# Fitting a nanobody to a YCII-related protein

How does a binder cover an exposed, oily patch without stranding polar groups against it? The target, a YCII-related domain-containing protein from Bacteroidota, poses that problem with a site where methionine, phenylalanine and proline lie among polar side chains and backbone groups. Burying the former is generally favorable, while burying the latter usually calls for hydrogen-bond partners.

Target sequence: MSEKKHFYLKLVASRPTFAMDMNNEEKAIMQQHVAYWMDLMNQGKVIVFGPVFDPNGAFGVGIVEASSEEEVKTLIDNDPASKINHYEVYPMKAVLPAK

Starting nanobody: QVQLVESGGGSVQAGGSLRLSCAASGRTSSIVQMAWFRQAPGKERENVAVIRWDGGRTYYAESVKGRFTISRDNAKNTVYLQMNSLKPEDTAVYYCAALAESSGYDPANPYESYWGQGTQVTVSS

Here is the predicted structure of the unmutated complex.
């Protein structure tokens, strides 16, 4: 079995007012984005994801299991949100609950 | 659940100053950010300035940097826009907006936005 690694993915809005003033196309893309992440979670690739209510600027977070940075880049490229917002990616060490 | 009331609009000659106010009421503890937008006749509405509710970090449109200042008075739940060195191009309806956390946790709908009715600013040459 290949060893799984963990990555912190931060989705940063293209403008400070994005959540306040999304147009209809942007709203539709973000709905597709949420559906995309729900599907990744159902595939077992996502540990946790959701919005972070940072008072200095809200952003999205996802913690994923993947074999490589290349796999993560593919996940990001397939996310509809990448068309309008920007991902930052950081490798991390995850501590998970015992199962 | 959040009501916004703008005031302070009016007419002024180019080079003059105005101060807009936006008073928030209702579920104000959920507000995370407030902003001013403006819409000139025949143009799309555009963001002018943003202030984060915690920490007070601000952002300005390039066209107003150095002339406009957004600020807040947390005790009054009020945000201000000080507009100096006004130009005819600043003529627009100015809208206050607030971004608030949704009352329930829903990852698809984490925020709600609220808008005032707007206040007219007219700058004559």
């Amino acid at each position: 079995m290949s060893e799984k690694k963990h990555f912190y993915l931060k989705l940063v809005a293209s403008r400070p007012t994005f959540a306040m003033d999304m147009n209809n196309e942007e709203k539709a893309i973000m709905q597709q984005h949420v559906a995309y992440w729900m599907d990744l979670m159902n595939q077992g690739k996502v540990i946790v994801f959701g919005p972070v209510f940072d008072p200095n600027g809200a952003f999205g977070v996802g913690i994923v299991e993947a074999s490589s940075e290349e796999e993560v880049k593919t996940l990001i490229d397939n996310d509809p949100a990448s068309k309008i917002n920007h991902y930052e990616v950081y490798p991390m060490k995850a501590v998970l609950p015992a199962k | 659940q959040v009501q916004l009331v703008e005031s302070g609009g009016g007419s002024v000659q180019a080079g003059g100053s105005l101060r807009l106010s936006c008073a928030a009421s209702g579920r104000t503890s959920s507000i995370v950010q407030m902003a001013w937008f403006r819409q000139a006749p025949g143009k799309e509405r555009e963001n002018v300035a943003v202030i984060r509710w915690d920490g007070g970090r601000t952002y300005y449109a390039e066209s107003v940097k150095g002339r406009f200042t957004i600020s807040r008075d947390n005790a009054k739940n009020t945000v201000y826009l000080q507009m100096n060195s006004l130009k005819p191009e600043d003529t627009a309806v100015y809208y206050c907006a607030a971004l608030a956390e949704s009352s329930g946790y829903d990852p698809a709908n984490p925020y709600e936005s609220y808008w005032g009715q707007g206040t007219q600013v007219t700058v004559s040459s």

All structures and binding outcomes here come from computation, and none from measurement. Numbering is sequential along each chain and follows no antibody scheme. Every substitution is made in the nanobody's running best, initially the starting design. CDR1, CDR2 and CDR3 are its binding loops.

## Valine 32 to tyrosine, alanine 35 to methionine

In CDR1, Val32 grazes the target's Pro55, and Ala35 rests against its Met20. Is this variant a stronger binder than the running best?

Prediction: No, far weaker. No reliable pose emerges. Both side chains grow, so crowding is plausible, though either could be responsible.

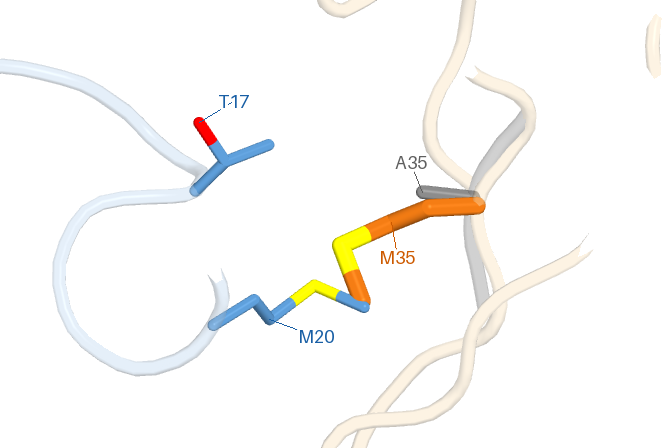
Alanine 35 to methionine, overlaid on the earlier pose near target Thr17 and Met20, with the old side chain gray, the new one orange and target residues blue. Dashes in these pictures mark polar contacts in a single prediction; the text goes by what most predictions agree on, which may be fewer bonds.

## Valine 50 to serine, serine 113 to isoleucine

Val50 in CDR2 brushes the target's Pro16 and Thr17, while Ser113 in CDR3 lies against its Met20. Is this variant an improvement?

Prediction: No, a large step backward. The complex cannot be modelled with confidence. Stripping nonpolar surface from one position or adding branched bulk at the other may spoil the fit.

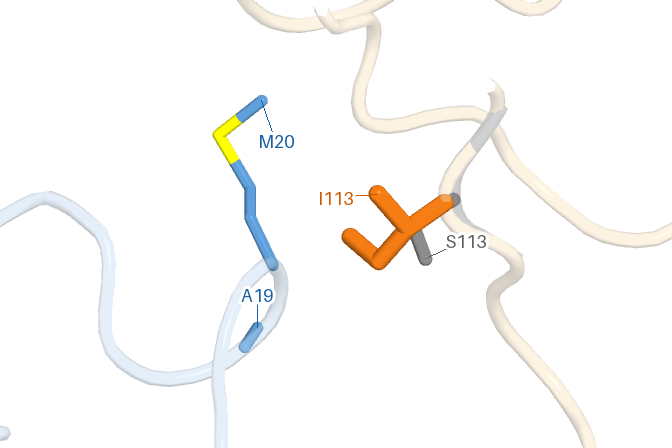
Serine 113 to isoleucine, overlaid on the earlier pose near target Ala19 and Met20.

## Tyrosine 59 to tryptophan, tyrosine 111 to isoleucine

Tyr59 in CDR2 meets the target's Pro16, and Tyr111 in CDR3 covers its Phe53 and Ala58. Is the variant better, worse or equivalent?

Prediction: A much worse binder. Its placement is uncertain. Isoleucine probably cannot replace a flat ring against the target's Phe53, but the larger tryptophan may also interfere.

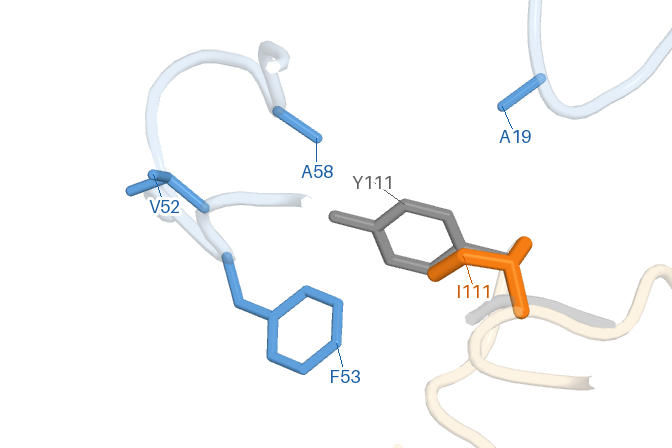
Tyrosine 111 to isoleucine, overlaid on the earlier pose near target Ala19, Val52, Phe53 and Ala58.

## Proline 110 to threonine

Pro110 in CDR3 sits against the target's Pro51 and Phe53. Does this substitution strengthen or weaken binding?

Prediction: It weakens binding. There is no dependable pose to inspect, but threonine's hydroxyl may suit these nonpolar neighbors poorly.

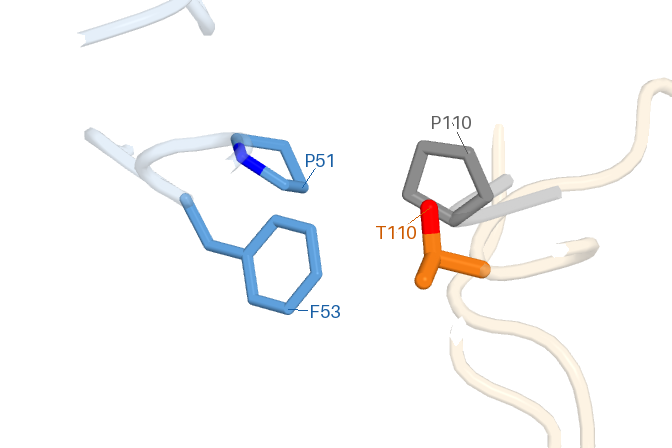
Proline 110 to threonine, overlaid on the earlier pose near target Pro51 and Phe53.

## Leucine 99 to methionine, tyrosine 111 to arginine

In CDR3, Leu99 contacts the target's Ala19 and Met20, and Tyr111 its Phe53 and Ala58. Would this variant lose grip?

Prediction: Yes, its grip would loosen greatly. No convincing complex forms. A charge on this oily surface is the likelier culprit, although methionine's share is unknown.

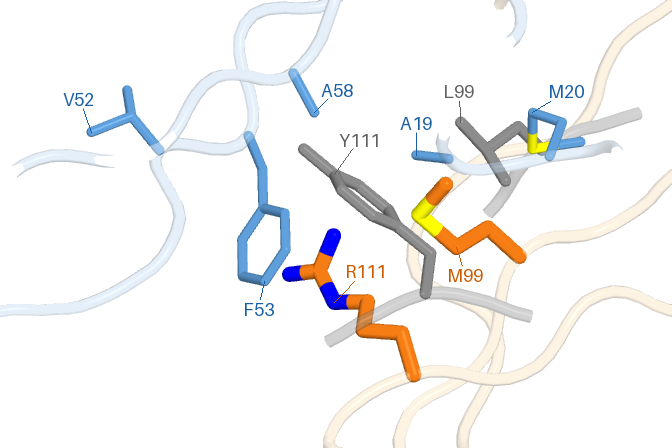
Leucine 99 to methionine and tyrosine 111 to arginine, with target Ala19, Met20, Phe53 and Ala58.

## Glutamine 33 to leucine, leucine 99 to valine

Gln33 in CDR1 hydrogen-bonds to the backbone of the target's Pro16 and leans on its Met20. Leu99 touches the target's Ala19 and Met20. Is this variant a stronger binder?

Prediction: Yes, stronger, and it becomes the running best. The pose shifts. Leu33 gives up the hydrogen bond but spans the target's Met20, Phe53 and Pro55, while Val99 reaches its Ala19, Met20 and Phe53.

Elsewhere, binder Phe37 trades the target's Asp21 for Met20, binder Val50 gains Met20 and Pro55, and binder Tyr59 leaves Pro16. A more continuous hydrophobic core probably explains the gain, which belongs to the pair together.

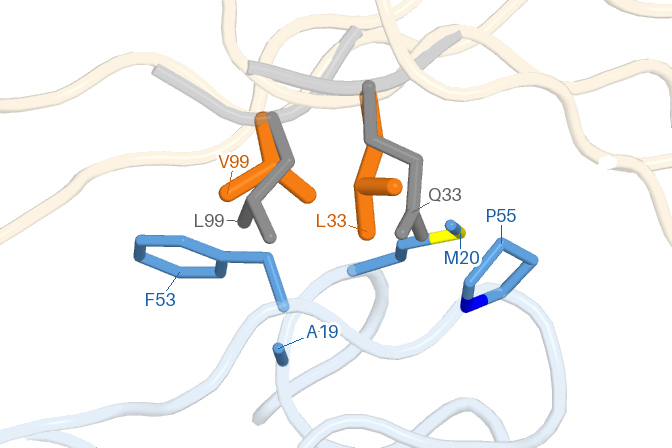
Glutamine 33 to leucine and leucine 99 to valine, with the old binder overlaid on the new pose near target Ala19, Met20, Phe53 and Pro55.

## Arginine 57 to tyrosine, proline 107 to isoleucine

Arg57 in CDR2 rests on the target's Pro55. Pro107 in CDR3 skims its helical residues Val34, Ala35 and Met38. Is this variant an improvement?

Prediction: No, a major step backward. The pose becomes unreliable, so contacts cannot show which substitution is at fault.

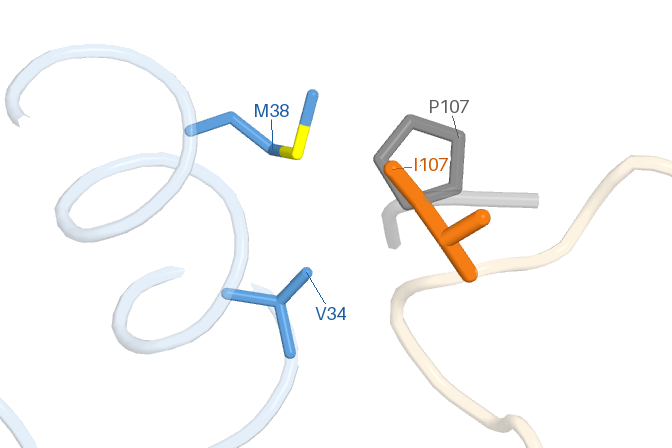
Proline 107 to isoleucine, with target Val34 and Met38.

## Proline 107 to arginine

Pro107, only loosely touching the target's Val34, Ala35 and Met38, now changes alone. Better binder, worse binder or equivalent?

Prediction: A better binder, and the new running best. Arg107 merely grazes the target's Val34, so contacts do not explain the gain. A charged side chain may suit this edge position, or the loop may settle differently.

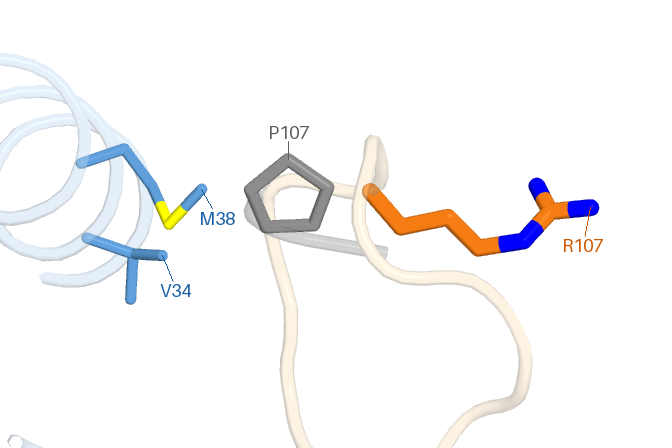
Proline 107 to arginine, with target Val34 and Met38.

## Arginine 52 to alanine, threonine 58 to valine

In CDR2, Arg52 lies against the target's Pro55, which Thr58 only brushes. Does this variant strengthen or weaken binding?

Prediction: Neither; binding stays about the same, and the running best is retained. Ala52 and Val58 preserve those contacts, suggesting that the long arginine is dispensable.

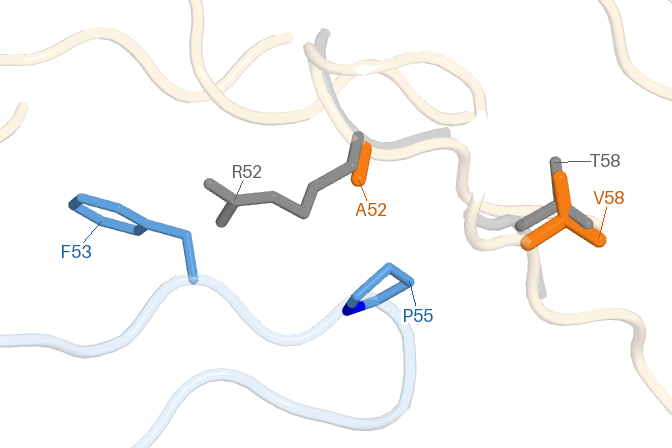
Arginine 52 to alanine and threonine 58 to valine, with target Phe53 and Pro55.

## Tyrosine 111 to arginine

Tyr111 now nestles among the target's Ala19, Met22, Pro51 and Phe53. Would this variant lose grip?

Prediction: Yes, its grip would loosen sharply. No trustworthy pose remains. This substitution is damaging on its own, probably because it replaces a well-fitted ring with a charge that has no partner.

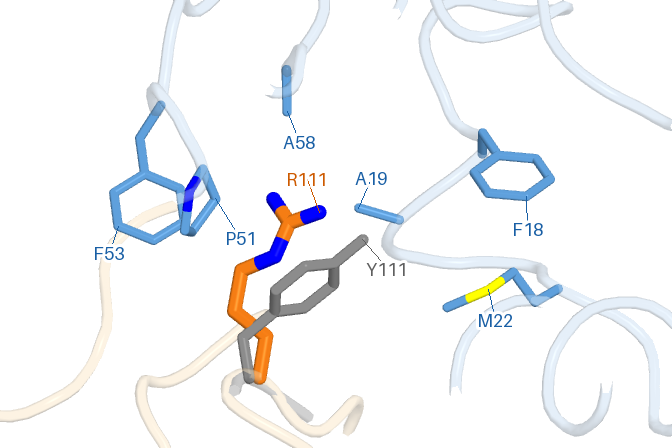
Tyrosine 111 to arginine, with target Phe18, Ala19, Met22, Pro51 and Phe53.

## Leucine 33 to methionine, tyrosine 59 to arginine

Leu33 bridges the target's Met20, Phe53 and Pro55, while Tyr59 covers its Pro55 and Asn56. Is this variant a stronger binder?

Prediction: No, weaker. Arg59 keeps both neighbors, but Met33 loses the target's Pro55, and binder Glu101 slips off its Phe53. Leucine's branched shape may fill the space better, though arginine could share the blame.

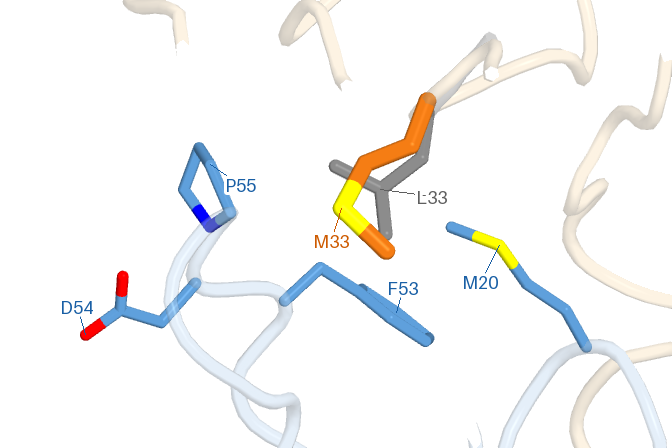
Leucine 33 to methionine, with target Met20, Phe53 and Pro55.

## Valine 99 to leucine, glutamate 101 to aspartate

In CDR3, Val99 touches the target's Met20 and Phe53, and Glu101 also lies against that Phe53. Is this variant an improvement?

Prediction: No, a step backward. Leu99 adds the target's Ala19, but the shorter Asp101 makes no lasting contact, and binder Val50 loses the target's Met20. Leucine may wedge the surfaces apart, or aspartate may simply fall short.

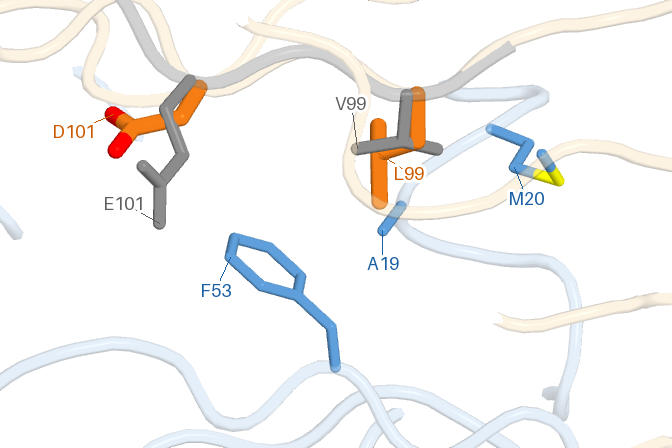
Valine 99 to leucine and glutamate 101 to aspartate, with target Ala19, Met20 and Phe53.

## Arginine 57 to lysine

Arg57 now sits just within reach of the target's Asp54 and Pro55. Is the variant better, worse or equivalent?

Prediction: Equivalent, so arginine stays. Lys57 forms a salt bridge with the target's Asp54 and rests on its Pro55. Such an ion pair may barely repay the cost of displacing water.

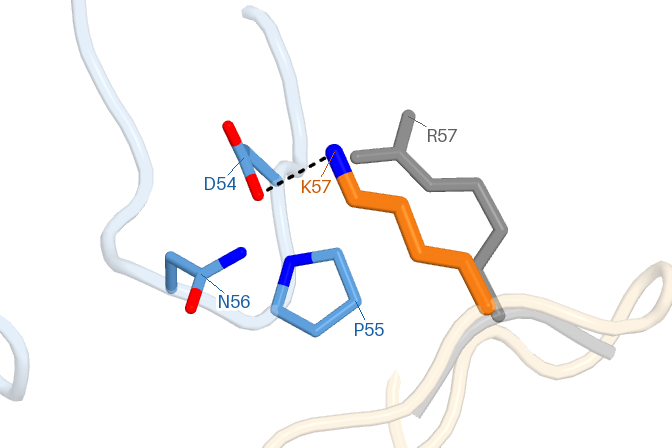
Arginine 57 to lysine, with target Asp54, Pro55 and Asn56.

## Valine 99 to aspartate

Val99 sits against the target's Met20 and Phe53. Does this substitution strengthen or weaken binding?

Prediction: It weakens binding severely. The pose shifts, and Asp99 retains only the target's Met20. Binder Ala97 gains that methionine, but binder Leu33, Val50 and Glu101 lose the target's Pro55, Met20 and Phe53, respectively. A carboxylate is probably too costly to bury here.

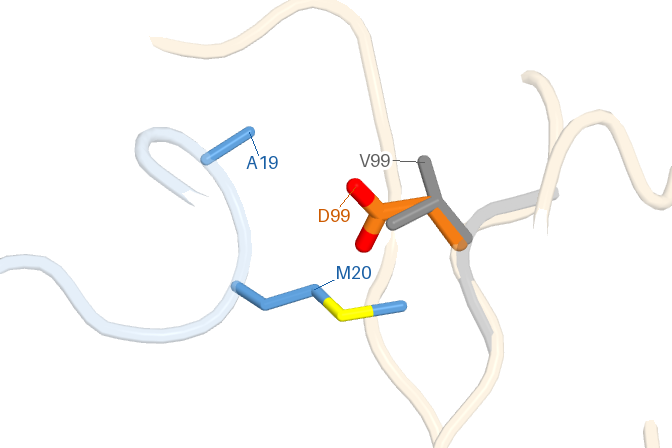
Valine 99 to aspartate, with the old binder overlaid on the new pose near target Ala19 and Met20.

## Asparagine 109 to glutamine, serine 113 to leucine

In CDR3, Asn109 hydrogen-bonds to the target's Gln31 and Ser113 to the backbone of its Met20, each also packing against its partner. Would this variant lose grip?

Prediction: Yes, its grip would loosen drastically. The binder finds no credible placement. Leucine's side chain cannot hydrogen-bond and glutamine may overreach, so either polar link could fail.

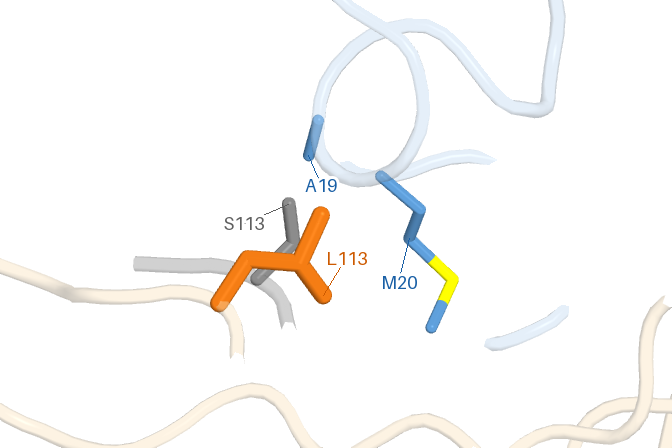
Serine 113 to leucine, with target Ala19 and Met20.

## Valine 99 to leucine, serine 103 to proline

Val99 contacts the target's Met20 and Phe53, whereas Ser103 in CDR3 has no consistent partner. Is this variant a stronger binder?

Prediction: No, far weaker. Leu99 again adds the target's Ala19, and Pro103 stays clear of the target. Binder Leu33, Val50 and Glu101 lose the target's Pro55, Met20 and Phe53, respectively. The recurring loss at binder Val50 suggests that leucine is too long, while proline may also distort the loop.

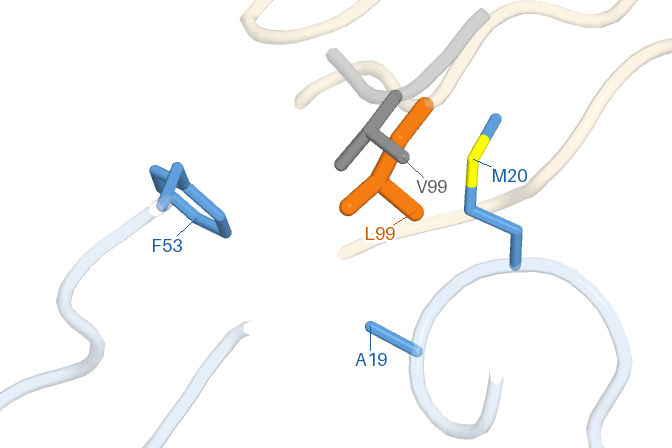
Valine 99 to leucine, with target Ala19, Met20 and Phe53.

## Glutamate 101 to tyrosine, tyrosine 111 to phenylalanine

Glu101 leans on the target's Phe53, and Tyr111 contacts its Ala19, Met22, Pro51 and Phe53. Is this variant an improvement?

Prediction: No, a step backward. Both new residues keep the same neighbors, so contacts leave the decline unexplained. The lost hydroxyl or the lost charge could matter.

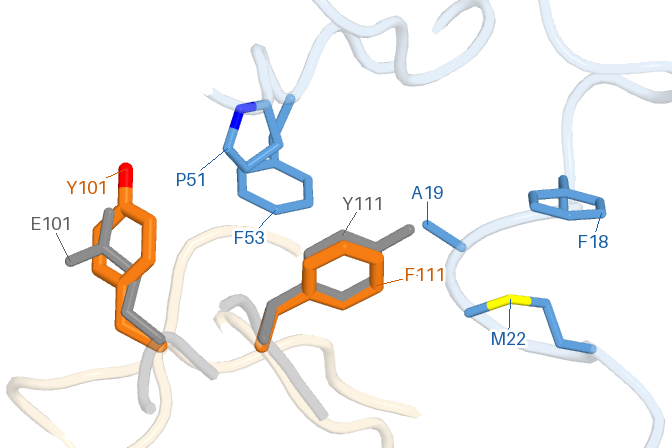
Glutamate 101 to tyrosine and tyrosine 111 to phenylalanine, with target Ala19, Met22, Pro51 and Phe53.

## Leucine 33 to valine, valine 99 to isoleucine

Leu33 and Val99 share the target's Met20 and Phe53, with Leu33 also reaching its Pro55. Better binder, worse binder or equivalent?

Prediction: A much worse binder. No pose is well supported. The pair remains hydrophobic and keeps its total size, suggesting that the placement of bulk matters.

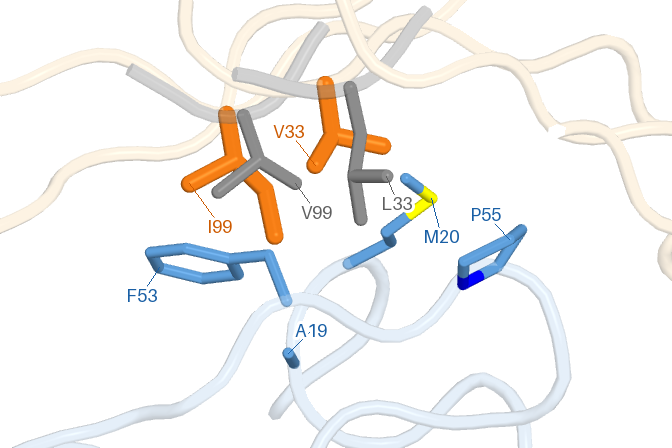
Leucine 33 to valine and valine 99 to isoleucine, with target Ala19, Met20, Phe53 and Pro55.

## Arginine 52 to serine, proline 110 to leucine

Arg52 rests on the target's Pro55, and Pro110 now lies against its Val34. Does this variant strengthen or weaken binding?

Prediction: It strengthens binding and becomes the running best. Ser52 keeps the target's Pro55, Leu110 spans its Val34 and Pro51, and binder Val99 regains its Ala19. Leucine plausibly fills space between the target's helix and strand, although neither substitution is tested alone.

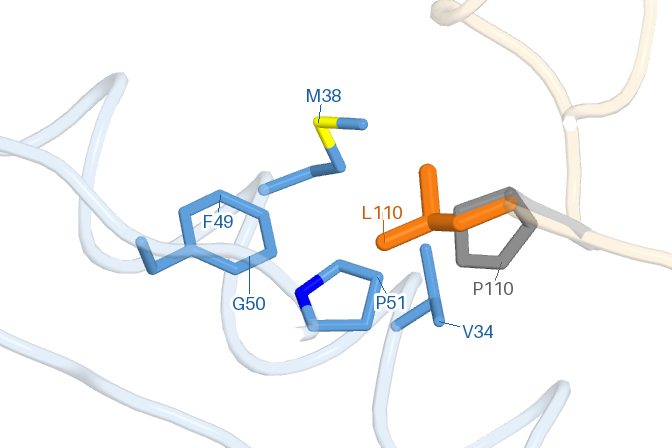
Proline 110 to leucine, with target Val34, Met38, Phe49, Gly50 and Pro51.

## The overall best

The best design carries glutamine 33 to leucine, arginine 52 to serine, leucine 99 to valine, proline 107 to arginine and proline 110 to leucine. It is predicted to bind far better than the start, with a confidently modelled interface.

Final nanobody: QVQLVESGGGSVQAGGSLRLSCAASGRTSSIVLMAWFRQAPGKERENVAVISWDGGRTYYAESVKGRFTISRDNAKNTVYLQMNSLKPEDTAVYYCAAVAESSGYDRANLYESYWGQGTQVTVSS

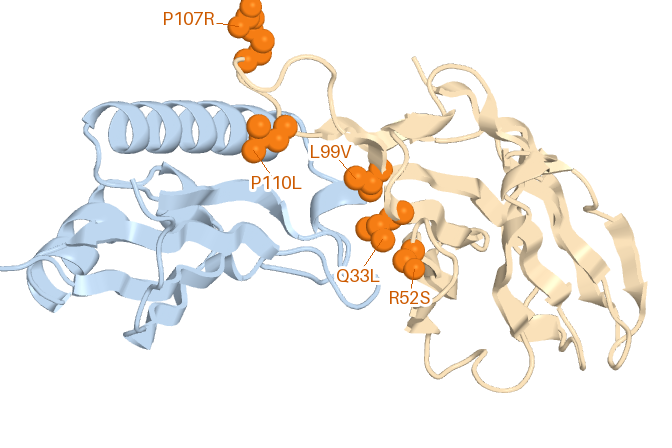
The final complex, with the target pale blue, the binder pale orange and side chains that differ from the start as orange spheres.

## What this target wants

The predictions favor a closely fitted hydrophobic cover over the target's Met20, Phe53 and Pro55. Binder Leu33 and Val99 form its center, supported by Ala35, Phe37 and Val50. They also favor tyrosine at binder position 111, against the target's Ala19, Met22, Pro51 and Phe53, with leucine beside it at 110.

Around this core, the favored design keeps hydrogen bonds from binder Asn109 to the target's Gln31, and from binder Ser113 and Trp115 to its Met20 backbone. It retains binder Glu101 and gains from arginine at 107. Binder position 52 appears to accept small residues, and 57 either arginine or lysine.

The clearest things to avoid in the binder are aspartate at 99, arginine at 111 and threonine at 110, each predicted to weaken binding alone. Paired substitutions also caution against enlarging binder Val99 or Ser113 and reshaping Leu33, since a hydrophobic side chain seems to help only where it fits.